The target is an SCP2 domain-containing protein from unclassified Gemmatimonadota, possibly just one domain of it: MTAALHAFPSAEWVAAYEAAINSSEDYRSASTDWTHGSVALVMPAQPGIGVPEDVGIWLDLERGVCRAAKLVARQDAQQAAFVLTAEYRYWKQIIKKELGPIAGIMQRKVALQGSLPIVVRFIKSAEALVDAATRVPTRFLDEGAGA

The starting design is a 75-residue minibinder: QNIISASDFSKEELREFLDRAEKEHNKTLMIALMIIADGGENPEFFKLFESDDLSEEELEALRKKAVAAMEKLLA

Here is the predicted structure of the unmutated complex.
Amino acid sequence: MTAALHAFPSAEWVAAYEAAINSSEDYRSASTDWTHGSVALVMPAQPGIGVPEDVGIWLDLERGVCRAAKLVARQDAQQAAFVLTAEYRYWKQIIKKELGPIAGIMQRKVALQGSLPIVVRFIKSAEALVDAATRVPTRFLDEGAGA
Amino acid sequence: QNIISASDFSKEELREFLDRAEKEHNKTLMIALMIIADGGENPEFFKLFESDDLSEEELEALRKKAVAAMEKLLA
């Protein structure tokens, strides 16, 4: 049975992402010591592909559990302890496993607001969060709904 | 905003990263530590992120390089 595709970055995509994080043993085991606060993934507006306003995905992370994941306005996302901002094309590359999250930060494709030393300490957690995203059945807005 | 380098970290943080590199076999961590120790001066290190999965031997070789770079930095 084929799973339904969720439009990235829709609310249903975010709900599926929360479930994928919480079913990930790799994330849980890498993140048992995570007490450094929430993480927001931010995408600036790009109306030409169907993102009319800036979008945030806010993750309430604590000791290997995602307690909530919410689609939020950028203003709310900026309150997170860690804010990772990248254009749609880079988030798409990350979800397709074409760009790693740490590589994205180090290549300046992903802008980080927050403690870089903590991010480096939790590289395995960052990799597991991305791996969880790659498991969400995803429809990319720039690829259309199909013919 | 700046290229990640050793100056972004305390000596205690760098020591902790070295200790982890001696215990873990994570390609991304090893590449990150080499870039940190090098101050982002070697573009070939950034290309390593694009490589396919490494064999156990290749990963061990990369780990040894990262450990050596961090040891030199901390000497």

The site is mostly helical. The target's I102, A103, M106, L116, P117, V120 and I123 offer a greasy surface, accompanied by polar Q107 and charged R108, R121, K124 and E127. Throughout, residues numbered 100 or above are the target's, and lower numbers are the binder's.

All structures and outcomes here are inferred from computer predictions, not measured. Each variant is made from, and compared with, the best design so far: the incumbent.

Basically, the combination of I3V, R20M and N26G pushes predicted binding nowhere. In helix 1, R20 hydrogen-bonds to the backbone of the target's R121. Methionine gives up that bond but lies against V120 as well as R121. Glycine removes the loop contact between N26 and K124, while position 3 stays on the fringe. Gains and losses may cancel, and the starting design remains the incumbent.

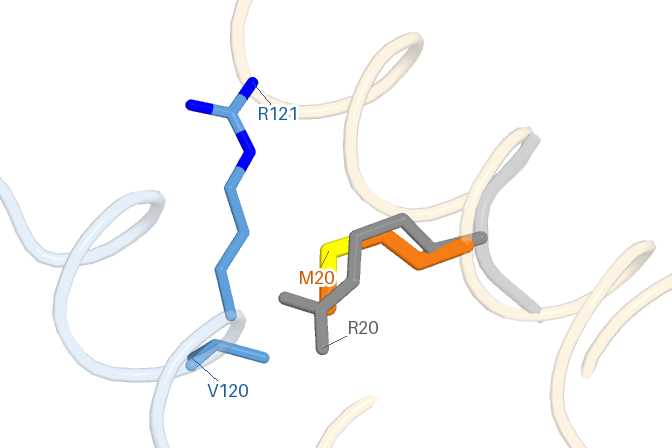
R20M beside V120 and R121, with the old binder overlaid on the new pose, the old side chain gray, the new one orange and target residues blue. These views use one predicted model apiece and draw its polar contacts as dashes; some don't hold up in repeat predictions, and the text doesn't count them.

The E13D and M34L variant binds the target better, going by the prediction. The shorter acid at position 13, in helix 1, only grazes P117, where glutamate rested against it. Position 34, in helix 2, has no consistent target contact with either side chain. The contacts don't explain the gain, but both replacements are carried forward.

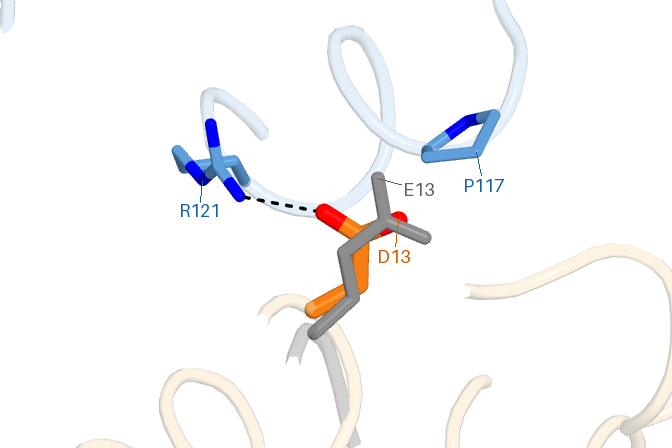
E13D with the target's P117 and R121.

According to the structural model, combining E24M, N26Q and F46A decreases binding to the target. The loop residue E24 loses its salt bridge to K124, and position 26 is peripheral before and after. In helix 3, the F46 ring that covered M106 and Q107 shrinks to a methyl group that hardly reaches Q107. Either loss could outweigh the contact F9 gains with V120.

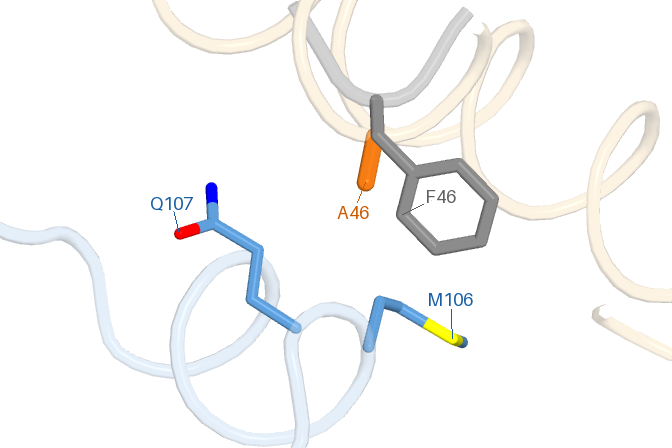
F46A with the target's M106 and Q107.

L29F, when placed in the incumbent, shifts predicted binding favorably. Leucine at this helix 2 position sits against I123 alone, whereas phenylalanine spans I123 and V120, and the binder's F9 also settles onto V120. The larger ring plausibly fills out the hydrophobic interface. This single replacement owns the gain and joins the incumbent.

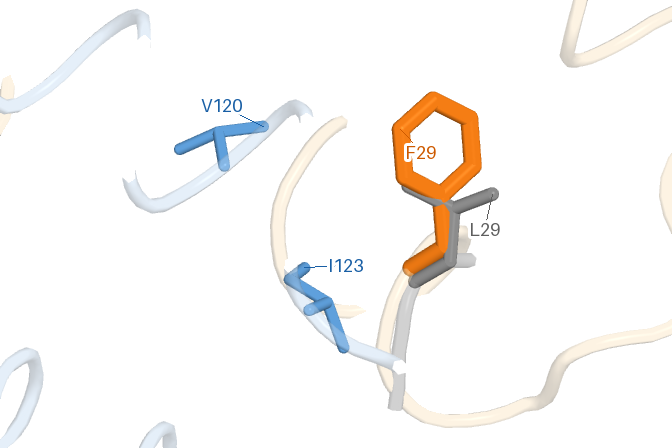
L29F with the target's V120 and I123.

What the D13N, F17I and R20I variant does to predicted binding is reduce it sharply. In the incumbent's helix 1, D13 now touches P117 and forms a salt bridge with R121, F17 rests on V120, and R20 bonds to the R121 backbone. The variant cannot be placed reliably on the target, so its contacts are unknown. Removing a charge pair, a ring and a hydrogen bond together may be too much for this helix.

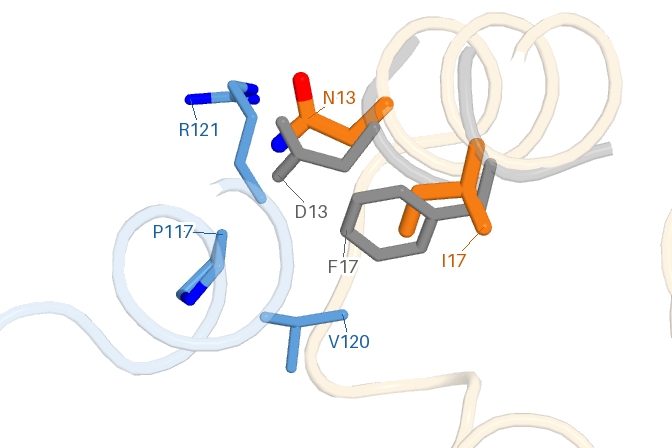
D13N and F17I, overlaid on the earlier design's pose, with the target's P117, V120 and R121.

Basically, S51V pushes predicted binding downward. Neither serine nor valine at this loop position holds a contact with the target, yet the binder's I36 loses its packing against M106. The effect looks indirect: a branched valine may suit the loop's shape less well and disturb the helices nearby.

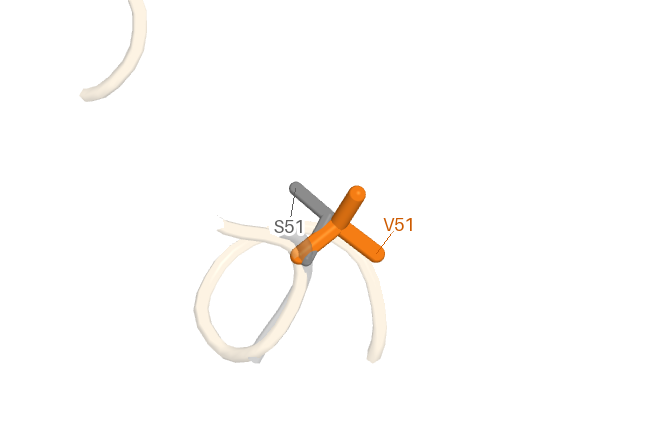
S51V, with no target residue near enough to draw.

The S10T variant is expected to bind the target about equally. This loop residue stays clear of the target in both forms, and threonine keeps the hydroxyl while adding only a methyl group. The incumbent retains its serine.

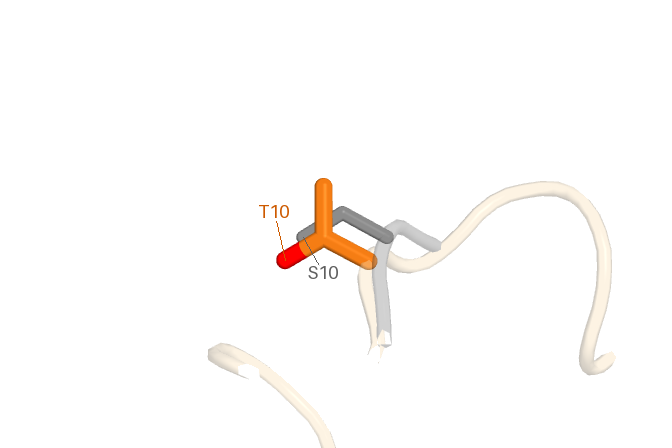
S10T, with no target residue in drawing range.

According to the structural model, N2F, I3M and T28G together greatly decrease binding, leaving no trustworthy arrangement of the complex. The loop residues N2 and I3 only brush R108. T28 is far more involved, fitting against I102, I123 and E127 from helix 2 and hydrogen-bonding to E127. Glycine erases that side chain and tends to loosen helices, which makes T28G the natural suspect, though it is not tested alone.

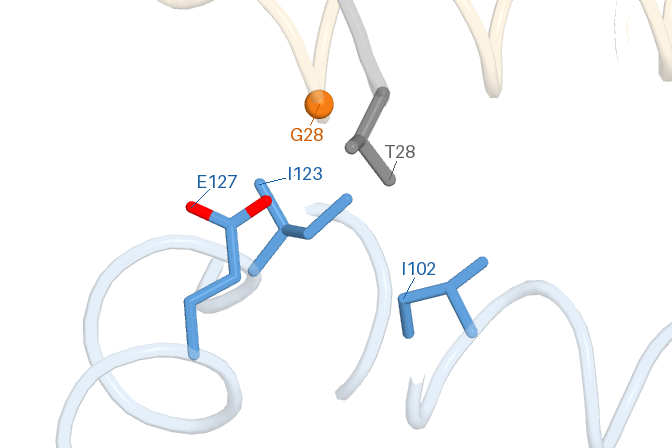
T28G with the target's I102, I123 and E127.

H25K, when placed in the incumbent, leaves predicted binding where it was. Neither side chain at this loop position engages the target. Its neighbor E24 loses the salt bridge to K124 at no evident cost, suggesting that this charge pair is dispensable. H25 stays.

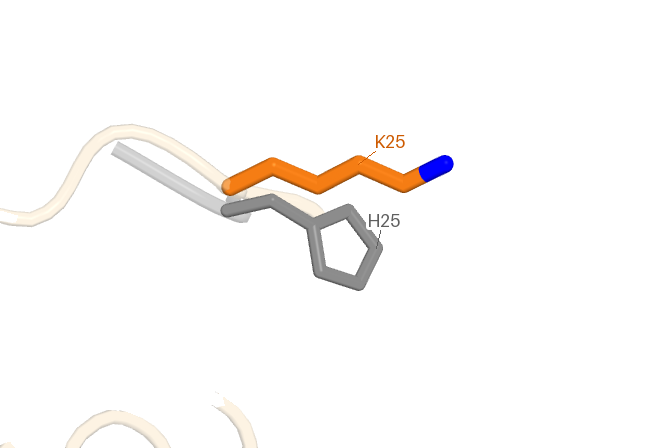
H25K, with no target residue close enough to show.

What the H25K and L73V variant does to computed binding, relative to the incumbent, is essentially nothing. The loop position 25 and the helix 4 position 73 both remain off the interface. Elsewhere, N2 gains a backbone hydrogen bond to R108 and I4 meets I105, but extra contacts need not mean a better design. Neither replacement is kept.

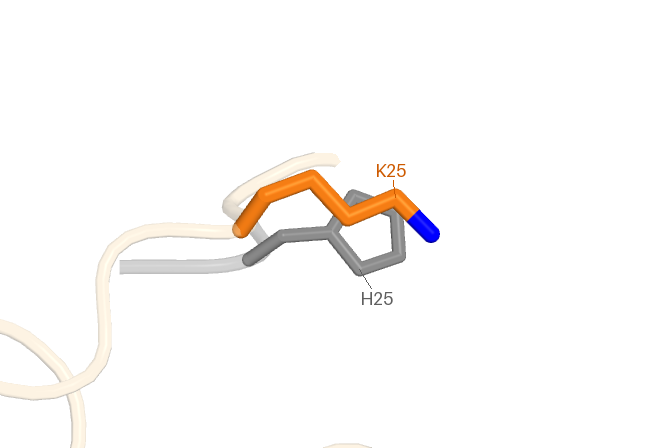
H25K in the variant that also carries L73V, with no target residue near enough to draw.

Basically, pairing S7K with M30F pushes predicted binding steeply downward. Neither S7, in a loop, nor M30, in helix 2, makes a lasting target contact, and the variant has no dependable placement, so contacts offer no explanation. One possibility is that a rigid ring at position 30 disrupts the binder's own packing beside T28 and F29, but the lysine could also be responsible.

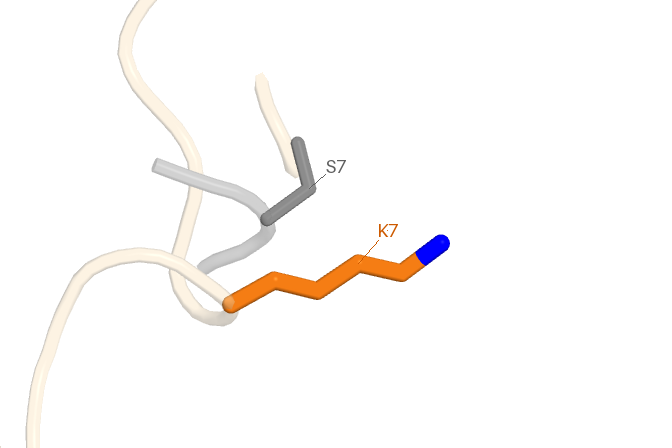
S7K, with no target residue in drawing range.

The I3P variant binds the target about equally, by prediction. Proline sits more closely against R108 than isoleucine does at this loop position, while N26 loses a hydrogen bond to E127. The two changes may offset each other, and the incumbent stands.

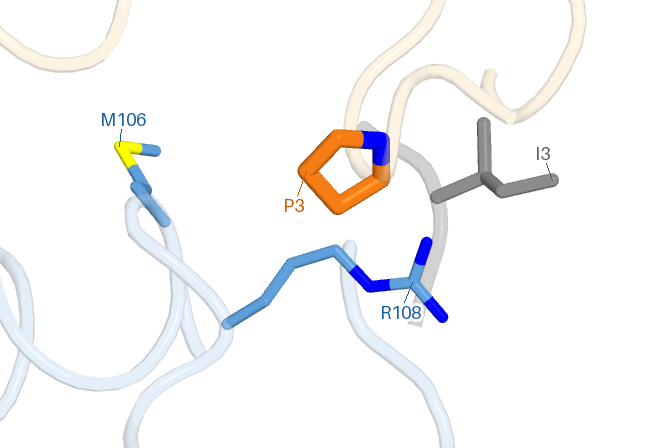
I3P with the target's M106 and R108.

According to the structural model, the trio of F29V, F46L and F49L decreases binding severely. Each smaller side chain keeps one partner and drops another. V29 holds I123 but loses V120, and in helix 3, L46 and L49 hold Q107 and A103 respectively while both lose M106. The contacts of F9 with V120 and the packing of T28 against E127 go too, as does the D13 salt bridge to R121. Being greasy seems insufficient here without the reach of the rings.

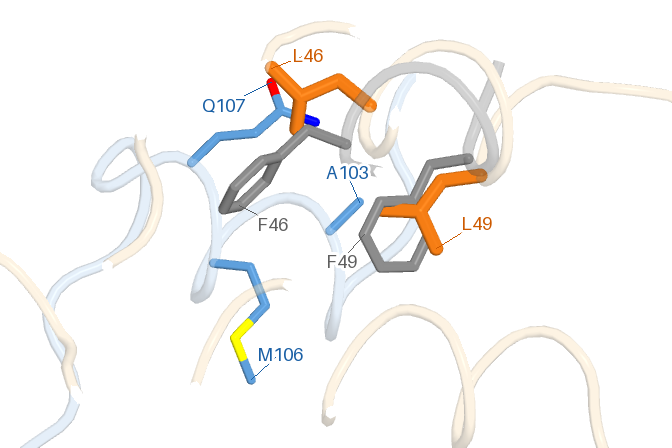
F49L and F46L with the target's A103, M106 and Q107.

D13R and F49R, when placed in the incumbent, shift predicted binding very unfavorably, and no credible binding position emerges. D13R puts a positive charge where an acid paired with R121. F49R puts another where a ring covered A103 and M106. Charge repulsion and the cost of burying a charge are both plausible causes.

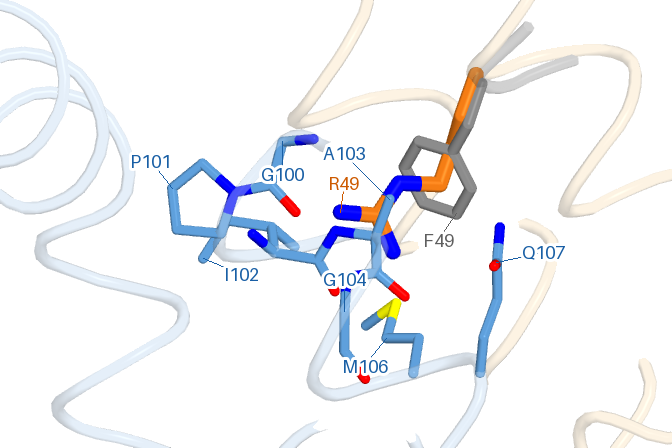
F49R, overlaid on the earlier design's pose, with the target's G100 through G104, M106 and Q107.

What the N26K and F46Y variant does to modelled binding is reduce it greatly. The new contacts look attractive: K26 trades a hydrogen bond to E127 for a salt bridge and leans on K124, while Y46 keeps both of the ring's partners and bonds to the M106 backbone. I4 gains I105, though A32 loses M106. This hardly explains so large a drop. Perhaps the hydroxyl shifts the fit around M106, or lysine sits poorly beside the positive K124.

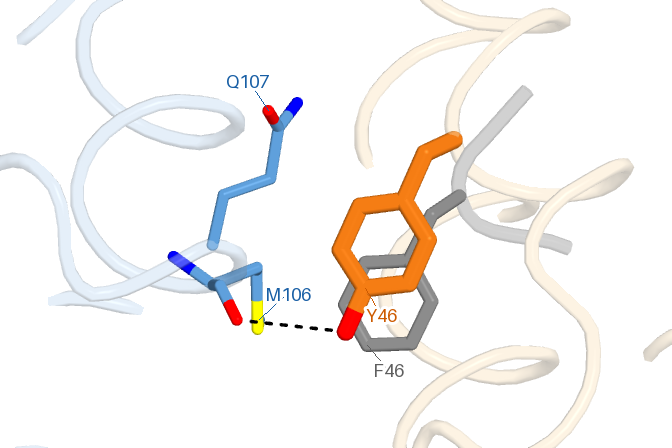
F46Y with the target's M106 and Q107.

Basically, E16M with F46L pushes predicted binding far downward. In helix 1, methionine still lies along R121 but cannot form the salt bridge that E16 makes. Leucine at 46 again keeps Q107 and loses M106, and A32 parts from M106 too. New contacts from I4 to I105 and from F49 to I102 apparently fail to compensate, and either replacement could be at fault.

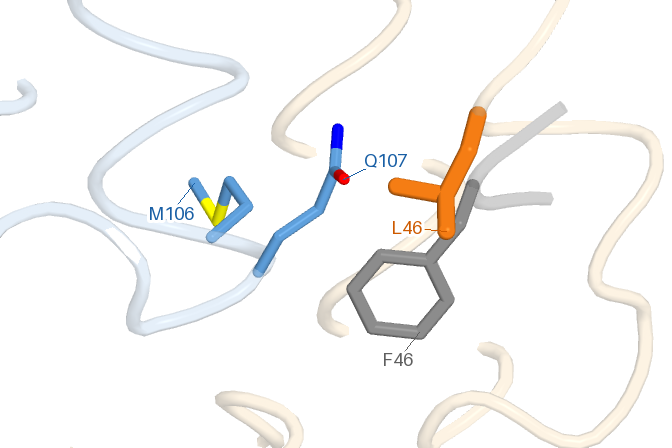
F46L with the target's M106 and Q107.

The I4L, R20V and I35M variant is predicted to bind much worse, with a placement too uncertain to read. In the incumbent, the loop residue I4 nestles against M106 and L116, I35 meets M106 from helix 2, and R20 bonds to the R121 backbone. Reshaping two neighbors of M106 may spoil the fit. Valine is also a poorer helix former than the methionine tolerated earlier at position 20.

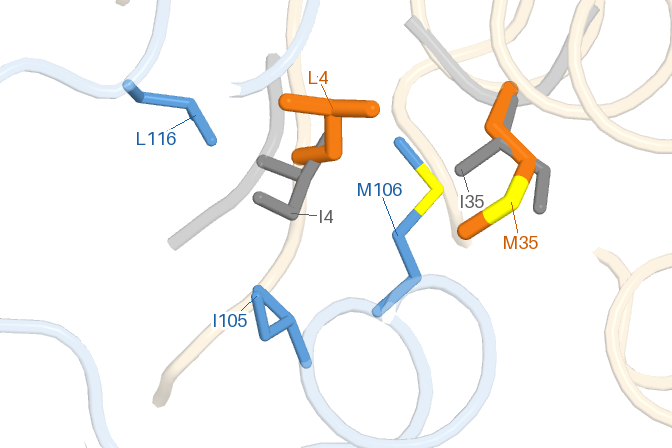
I4L and I35M, overlaid on the earlier design's pose, with the target's I105, M106 and L116.

According to the structural model, N2S decreases binding to the target. Asparagine and serine both just skim R108 from the binder's opening loop, so the contacts leave this result unexplained. N2 stays.

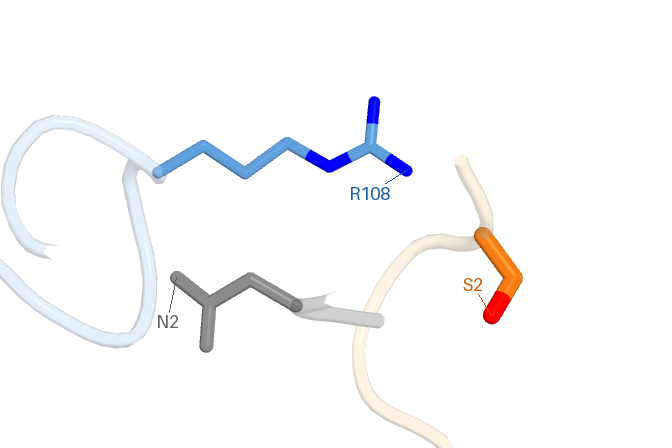
N2S near the target's R108, with the old binder overlaid on the new pose.

I3P, D19E and R20M, when placed in the incumbent, shift predicted binding favorably. M20 exchanges arginine's hydrogen bond to the R121 backbone for packing against that residue, and removes a positive charge from its vicinity, which may help. Its helix 1 neighbor at 19 stays off the target, position 3 still only brushes R108, and N2 gains a backbone hydrogen bond to R108. I3P alone was neutral, as was an earlier combination containing R20M, so no single replacement can claim the gain. All three are kept.

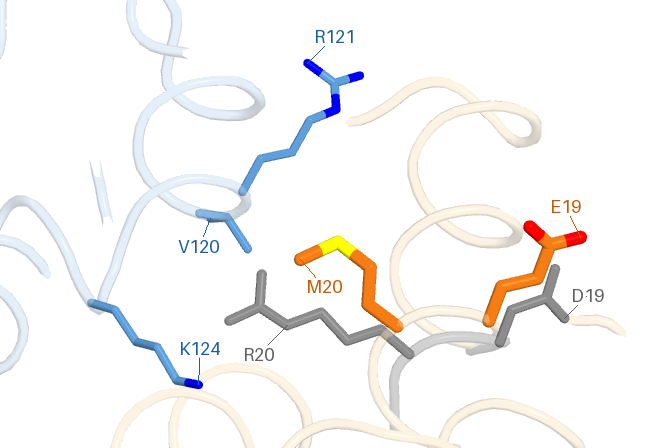
R20M and D19E with the target's V120, R121 and K124.

This is the best design overall, carrying I3P, E13D, D19E, R20M, L29F and M34L. Its interface is confidently modelled, and its predicted binding is far better than that of the start.

The final sequence is: QNPISASDFSKEDLREFLEMAEKEHNKTFMIALLIIADGGENPEFFKLFESDDLSEEELEALRKKAVAAMEKLLA

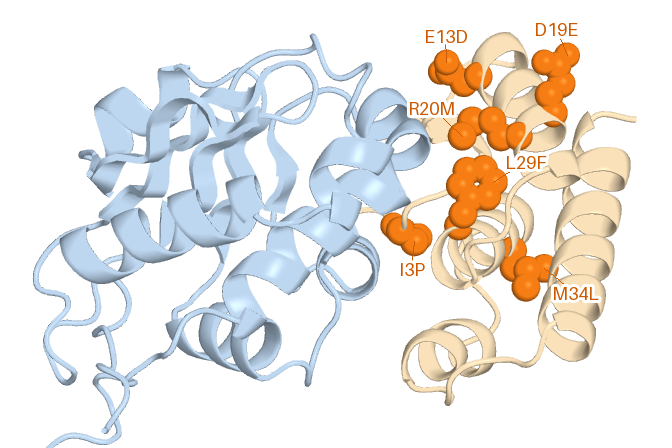
The whole final complex, with the target pale blue, the binder pale orange and side chains that differ from the start as orange spheres.

For this target, the predictions favor full hydrophobic coverage of M106 and V120. Around M106, that means I4, A32 and I35, with phenylalanines at 46 and 49. Around V120, it means phenylalanines at 9, 17 and 29. F29 has the cleanest evidence, since the others were changed only in combinations or not at all.

At the polar margin, the predictions favor acids at 13 and 16 facing R121, and a threonine at 28 that both packs and hydrogen-bonds to E127. Methionine is accommodated at 20, asparagine is preferred to serine at 2, and the salt bridge from E24 to K124 appears optional.

They disfavor combinations that shrink the interface rings, remove the side chain of T28, neutralize the acids facing R121, or put arginine at 13 and 49. Adding polar contacts through K26 and Y46 also fares badly. Even away from the target, as S51V suggests, the safer choices are those that preserve the packing around M106.